Our target is a DUF86 domain-containing protein from Cyanophyceae, the cyanobacteria. The site is mostly helical, with adjoining loops, and presents a mixture of charged, polar and hydrophobic side chains.

Here is the target sequence: MEIEIQKYLYDVQQACELISEFIAGQSFESYRTNPLLSSAVERQFITIGEALNQAIKRSPDLSQQIADARKIVDFRNLLTHSYGAISDAVVWDIIQTSLPRLTADVDQLMGSNL

The binder is a nanobody, which starts as: QVQLQESGGGLVQPGGSLRLSCAASGGALFDGIVSWVRQAPGEGREWVSSIFRDDGSTFYADSVKGRFTIARDNVKNTLYLLMDSLKSDDTAVYYCAKFEDDDNGDVEVHWGQGTQVTVSS

Here is the predicted structure of the unmutated complex.
Amino acid sequence: MEIEIQKYLYDVQQACELISEFIAGQSFESYRTNPLLSSAVERQFITIGEALNQAIKRSPDLSQQIADARKIVDFRNLLTHSYGAISDAVVWDIIQTSLPRLTADVDQLMGSNL
Amino acid sequence: QVQLQESGGGLVQPGGSLRLSCAASGGALFDGIVSWVRQAPGEGREWVSSIFRDDGSTFYADSVKGRFTIARDNVKNTLYLLMDSLKSDDTAVYYCAKFEDDDNGDVEVHWGQGTQVTVSS
Repeated sequence: MEIEIQKYLYDVQQACELISEFIAGQSFESYRTNPLLSSAVERQFITIGEALNQAIKRSPDLSQQIADARKIVDFRNLLTHSYGAISDAVVWDIIQTSLPRLTADVDQLMGSNL
Repeated sequence: QVQLQESGGGLVQPGGSLRLSCAASGGALFDGIVSWVRQAPGEGREWVSSIFRDDGSTFYADSVKGRFTIARDNVKNTLYLLMDSLKSDDTAVYYCAKFEDDDNGDVEVHWGQGTQVTVSS
């Protein structure tokens, strides 16, 4: 794996860990009523989508090895150009349905669970 | 470069329905995210709905969820918005937009000309 791709996947891995830490012990209700928390999570998803996009441009096969990669890139594009707030329910759904698989796929590609 | 043209707007009573279309030419529509964005008189633009390129996942603003449905037809290169249970707050110009990444992480947006939806009794 090329060194630049490893750096992008490391950035994804670190951002996934931060989101997990931020939401630890949180419910949807506590998430949606805390704009500091929701902003921090959205910032990390933007980082993830940017890093995934760069990694896939350099190695297109990654889009098949990371099951939700294109969905996360699309989600980042929506976050950066939404006219009005993206629903907290949409972000929370992505956390619950896509984040665990993304974390597992990136950990497998990097060859270790940290 | 893709060119987008919306149609299907009009005057409708509260509780009514409309179907908007966004026809694309000069390029594929669904090799990027495609969205509906609306702008009410004197207000900023408001995101309404998006459909994602690979898996076709759909997302909706809270204000329209359960009432609006976004759909695509890859053969006709056309995006749709099916609007049910329309309210006066839905009065706006509705724009079709295609979102594309560039290499620098910026997103380029291609806009249609808009179609007017007016909900009044």

All the structures and outcomes we discuss are computed predictions, not experimental measurements. Residues are numbered sequentially along each chain, not by an antibody scheme. Each round makes replacements in the reference, meaning the best nanobody so far, either in its framework or in its binding loops, CDR1, CDR2 and CDR3.

We begin with Phe52Val + Asp55Ser, which gives a large predicted loss. In the starting CDR2, Phe52 lies against target Lys71, Asp74, Phe75 and Leu78, while Asp55 only grazes that lysine. The variant cannot be placed reliably on the target, so we have no new contacts to read. Valine plausibly fills too little of the ring's space, though the serine may contribute too.

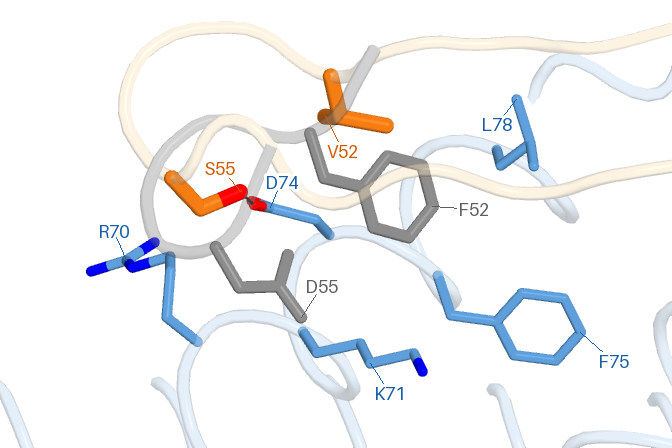
Phe52Val + Asp55Ser, with old side chains gray, new ones orange, and target Arg70, Lys71, Asp74, Phe75 and Leu78 blue. The close-ups each come from a single predicted structure, whose polar contacts are dashed; the text counts only contacts that most of the models share.

Round two tries Phe59Met + Phe99Tyr, and the modelled interface improves. In CDR2, flexible Met59 keeps the contact with target Val90 and trades Ile94 for Leu78. In CDR3, Phe99 rests on target His81, whereas Tyr99 also reaches Asn77 and Leu78. Binder Ile33 picks up that leucine as Phe52 releases it. Rearranged packing around the leucine may explain the gain, and both replacements enter the reference.

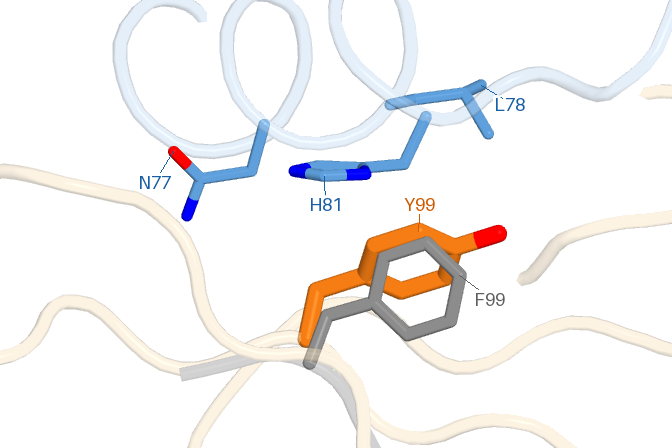
Phe99Tyr beside target Asn77, Leu78 and His81.

Next comes Val107Ala + Val109Asn, a predicted loss. In CDR3, Val107 touches target Arg76, Asn77 and His81, with a backbone hydrogen bond to the histidine. Alanine loses that bond and the arginine contact. Val109 also leans on target His81, but polar asparagine merely brushes it and Tyr83. This patch seems to prefer fuller hydrophobic cover, and both valines stay.

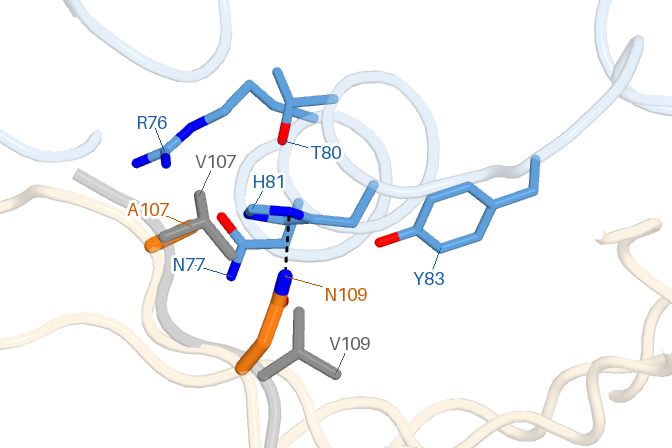
Val107Ala + Val109Asn with target Arg76, Asn77, Thr80, His81 and Tyr83.

With Ile33Val + Asp54Gly, in round four, the modelled interface deteriorates. Val33 in CDR1 still meets target Asp74 and Leu78, though with a smaller side chain. Gly54 in CDR2 gives up the aspartate's contact with target Arg70, and neighbouring Asp55 loses its salt bridge to target Lys71. Thinner packing or a looser loop could be responsible.

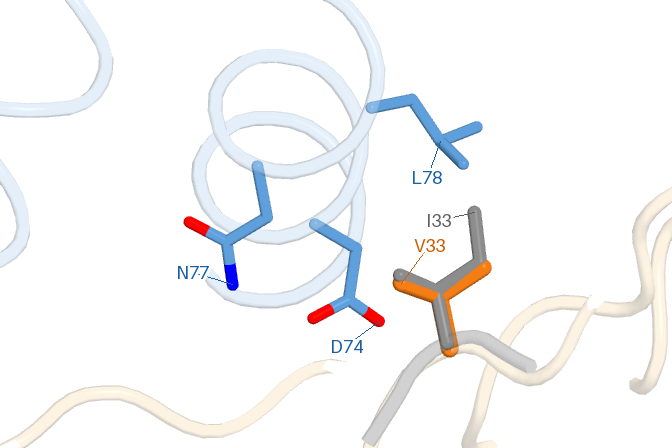
Ile33Val near target Asp74, Asn77 and Leu78.

Round five, Phe52Ser + Asp54Ile, brings a large predicted loss. Where the phenylalanine spans target Lys71, Asp74 and Phe75, little Ser52 scarcely reaches the aspartate. Ile54 maintains contact with target Arg70, but the salt bridge from binder Asp55 disappears. The missing ring is the likeliest cause, since serine cannot bury a comparable surface.

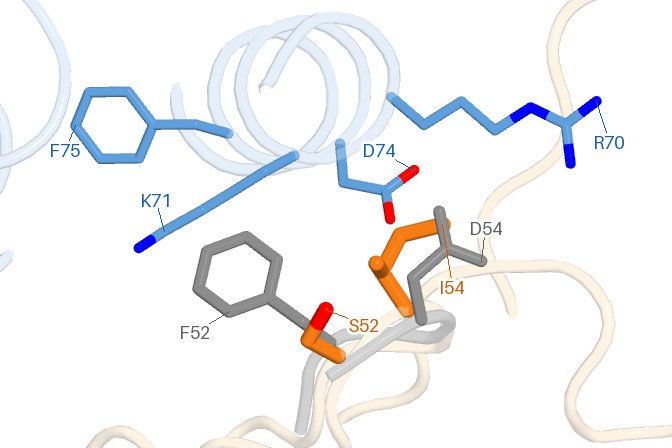
Phe52Ser + Asp54Ile with target Arg70, Lys71, Asp74 and Phe75.

Now consider Ser50Lys + Phe52Tyr, under which the modelled interface deteriorates sharply. In the reference CDR2, Ser50 sits just within reach of target Leu78, and Phe52 lies on the helix bearing target Phe75. No dependable arrangement emerges for the variant. Lysine may bring a charge into hydrophobic surroundings, and tyrosine's hydroxyl may lack room or a partner.

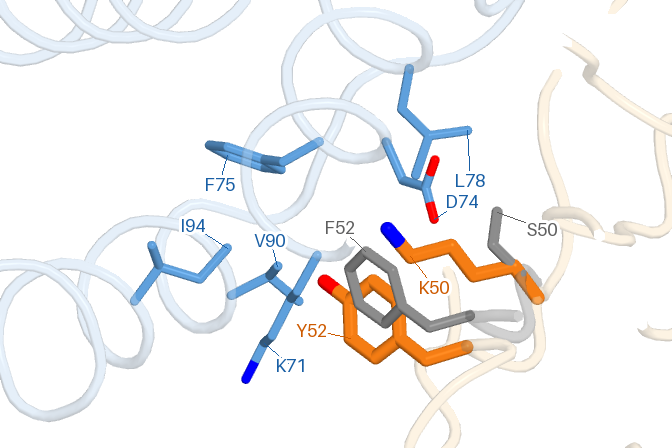
Ser50Lys + Phe52Tyr among target Lys71, Asp74, Phe75, Leu78, Val90 and Ile94.

In round seven, Asp55Tyr + Val107Tyr produces a large predicted loss. The first replacement removes the charge that pairs with target Lys71. The second puts a bulky ring where valine fits against target Arg76, Asn77 and His81. Lost attraction and crowding are reasonable guesses, but the variant's position is too uncertain to confirm either.

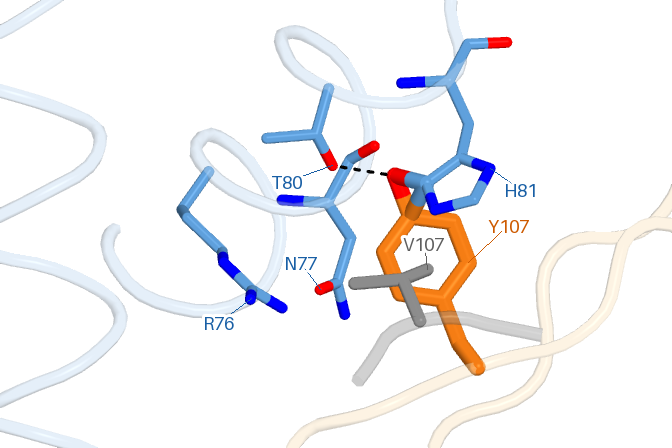
Val107Tyr beside target Arg76, Asn77, Thr80 and His81.

Tyr99Asp + Val109Leu follows, with essentially no predicted change. Asp99 gives up the tyrosine's packing against target Asn77 and Leu78, but stays on His81 and hydrogen bonds to it. The longer Leu109 keeps target His81 and adds Tyr83. New contacts may be offsetting lost ones, and we keep the reference from round two.

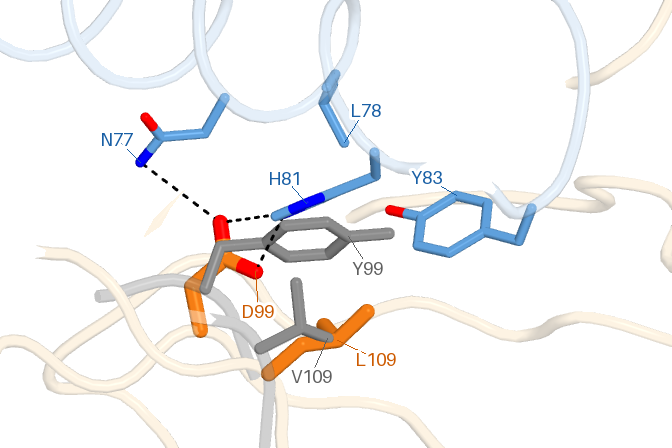
Tyr99Asp + Val109Leu with target Asn77, Leu78, His81 and Tyr83.

Round nine tests Ser35Tyr + Gly105Ile, and the predicted loss is large. Ser35 in CDR1 lightly touches target Leu78, while Gly105 in CDR3 makes a backbone hydrogen bond to target Arg76. The variant finds no trustworthy placement. Either larger residue might lack space, and branched isoleucine could also restrict a backbone shape that glycine allows.

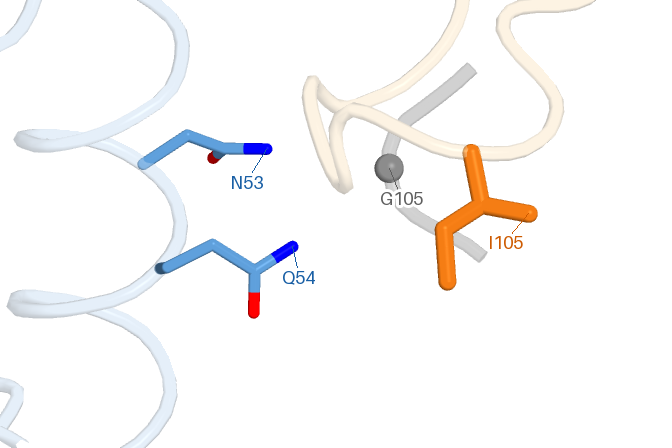
Gly105Ile near target Asn53 and Gln54, with the variant laid onto the earlier design's pose.

When we move to Ser50Val + Ser57Tyr, the modelled interface deteriorates. Both CDR2 serines make only glancing contact, whereas Val50 packs against target Leu78, and Tyr57 lies on target Lys71 and hydrogen bonds to Asp93. However, binder Asp55 loses its salt bridge, and binder Tyr99 loses target Asn77. The added bulk may disturb more useful interactions than it creates.

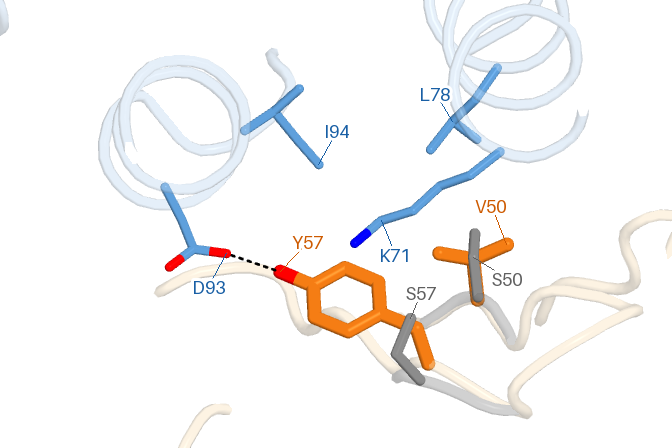
Ser50Val + Ser57Tyr with target Lys71, Leu78, Asp93 and Ile94.

For Ile33Trp + Phe52Met, in round eleven, the result is a large predicted loss. The original side chains both rest on target Asp74, with Ile33 extending to target Leu78 and Phe52 to target Lys71 and Phe75. The new complex is too uncertain to inspect. Tryptophan may be oversized here, and methionine lacks the ring's flat face.

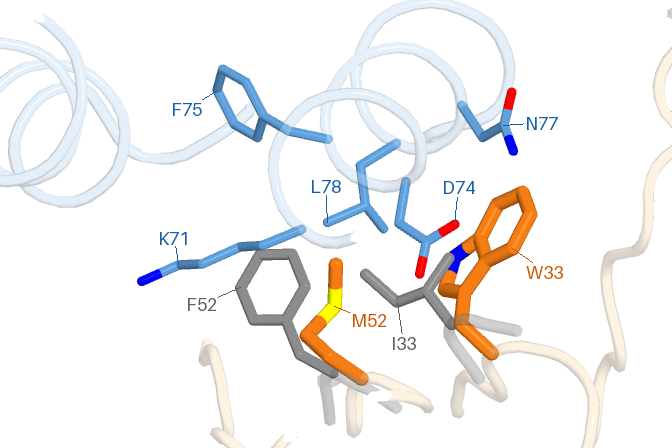
Ile33Trp + Phe52Met among target Lys71, Asp74, Phe75, Asn77 and Leu78.

Round twelve, Ile33Leu + Arg53Ser, brings a predicted gain. Leu33 keeps the same target partners, Asp74 and Leu78. In CDR2, Ser53 exchanges the arginine's salt bridge with target Asp74 for side-chain and backbone hydrogen bonds to it. Meanwhile, binder Asp101 switches its salt bridge from target Arg76 to Arg70. Removing a positive charge near Arg70 may help, as may leucine's different branching. This pair joins the reference.

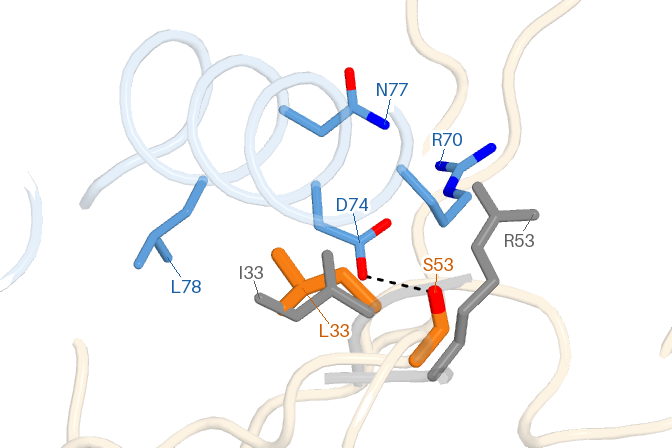
Ile33Leu + Arg53Ser with target Arg70, Asp74, Asn77 and Leu78.

From there we try Gly32Ala + Asp101Asn, and the modelled interface improves. In CDR1, Ala32 only skims target Asp74, as glycine does, and now Arg70 too. In CDR3, Asn101 retains the hydrogen bond to target Asn77 but gives up the salt bridge to Arg70, which gains a backbone hydrogen bond with binder Asp31. Alanine might steady CDR1, though the contacts do not clearly explain the gain. Both replacements are carried forward.

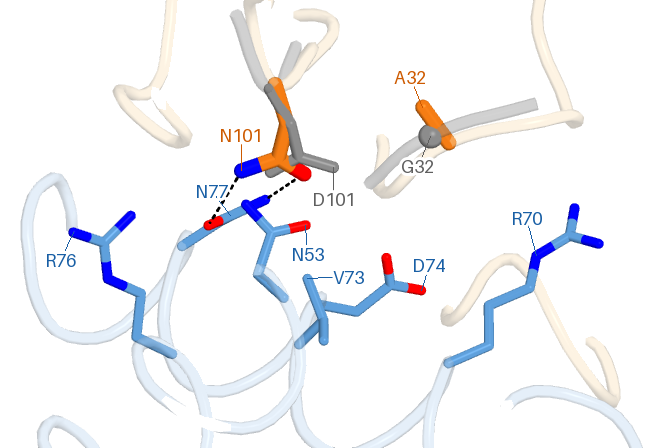
Gly32Ala + Asp101Asn near target Arg70, Val73, Asp74, Arg76 and Asn77.

Leu33Tyr + Phe52Trp, in round fourteen, gives a large predicted loss. Tyr33 still meets target Asp74 and Leu78, and Trp52 keeps target Lys71, Asp74 and Phe75 while losing Ile94. Further away, framework Trp47 separates from target Ile86, and binder Met59 from target Leu78. The bigger rings may be propping the surfaces apart.

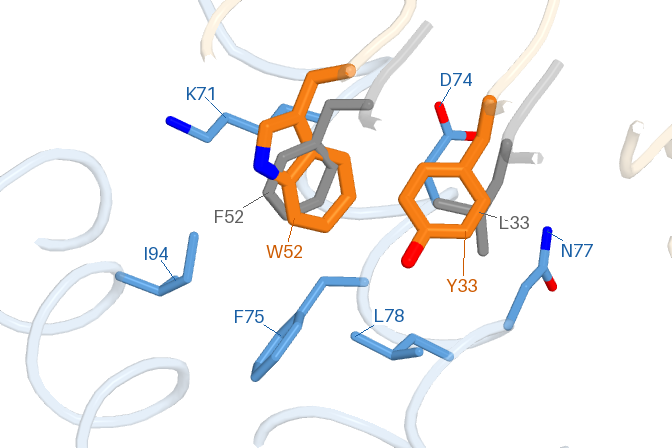
Leu33Tyr + Phe52Trp among target Lys71, Asp74, Phe75, Leu78 and Ile94.

Then Asp54Gly + Met59Phe leaves the modelled interface about level. Asp54 packs against target Arg70 and Lys71, but sits near the like charges of target Asp68 and Asp74. Glycine sheds that repulsion along with most of the contact. Phe59 keeps target Val90 and swaps Leu78 for Ile94. These trades may balance, and the reference stands.

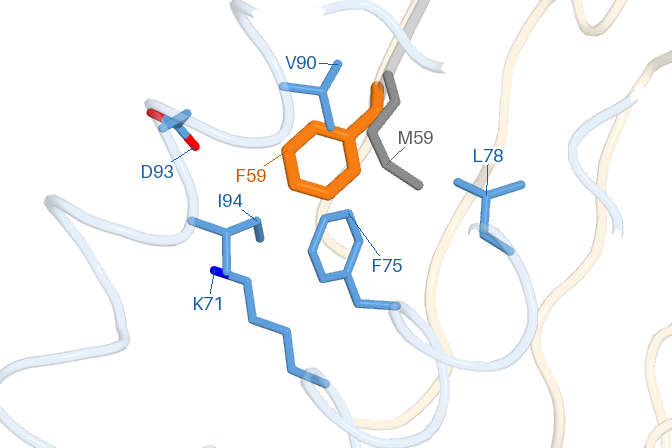
Met59Phe beside target Phe75, Leu78, Val90 and Ile94.

Round sixteen pairs Asp54Glu + Val107Leu, for a predicted loss. Glu54 holds on to target Arg70 but not Lys71, and binder Ser53 loses a hydrogen bond to that arginine. Leu107 touches target Asn77 and His81, just as valine does. Both replacements preserve chemistry while adding length, which suggests a poorer fit at one or both positions.

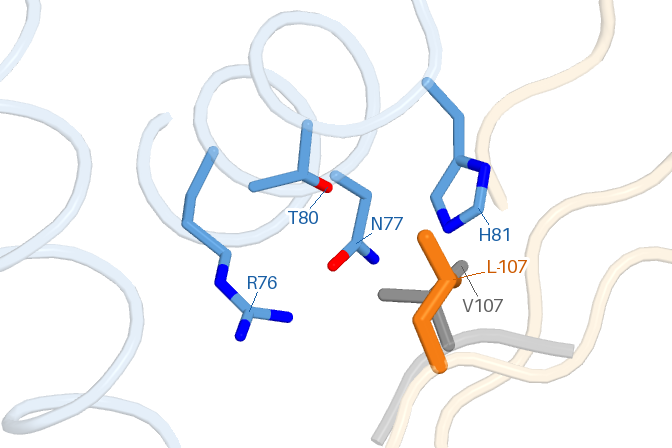
Val107Leu with target Arg76, Asn77, Thr80 and His81.

With Asp103Ser + Asn104Ser, the prediction hardly moves. Before and after, these CDR3 positions make backbone hydrogen bonds, 103 to target Lys57 and 104 to target Gln54, which probably explains why the side chains matter little. Binder Asp31 loses its bond to target Arg70 without evident cost. The serines are not adopted.

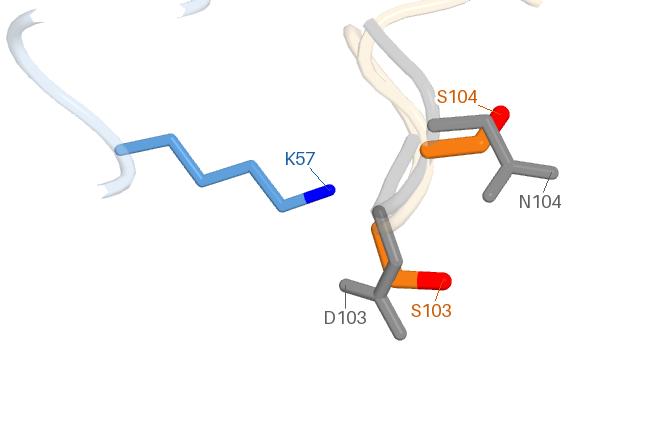
Asp103Ser + Asn104Ser near target Lys57.

The best design overall is therefore the reference from round thirteen, a large predicted gain over the start, with a confidently modelled interface. It carries Gly32Ala + Ile33Leu + Arg53Ser + Phe59Met + Phe99Tyr + Asp101Asn.

Its sequence is: QVQLQESGGGLVQPGGSLRLSCAASGGALFDALVSWVRQAPGEGREWVSSIFSDDGSTMYADSVKGRFTIARDNVKNTLYLLMDSLKSDDTAVYYCAKYENDDNGDVEVHWGQGTQVTVSS

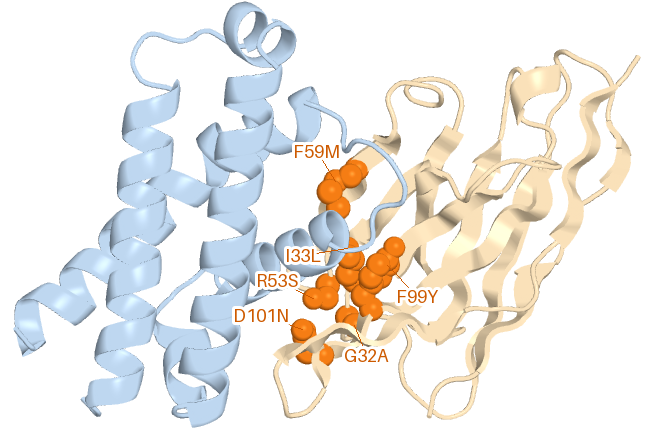
The whole final complex, with the target pale blue, the binder pale orange, and side chains that differ from the start as orange spheres.

So what does this target want from a binder? Because replacements come in pairs, each preference is an inference. The predictions favor hydrophobic side chains of well-matched size over the target surface around Phe75, Leu78 and Val90: phenylalanine at binder position 52, leucine or isoleucine at 33, and methionine or phenylalanine at 59. Around target His81, they favor binder Tyr99, Val107 and Val109, although Asp99 together with Leu109 does about as well. Framework Arg45, Trp47 and Trp111, never varied, hold the target loop around Tyr83.

Among polar contacts, the predictions favor designs with neutral hydrogen bonders, binder Ser53 facing target Asp74 and binder Asn101 facing target Asn77, plus an acid at 55 for target Lys71. Binder positions 103 and 104 tolerate serine. Above all, the predictions argue against replacing binder Phe52, since every pair that does so suffers a large loss. They also discourage aromatic rings at 33 or 107 and added bulk at 35, 50, 57 or 105, even when a larger side chain makes new contacts.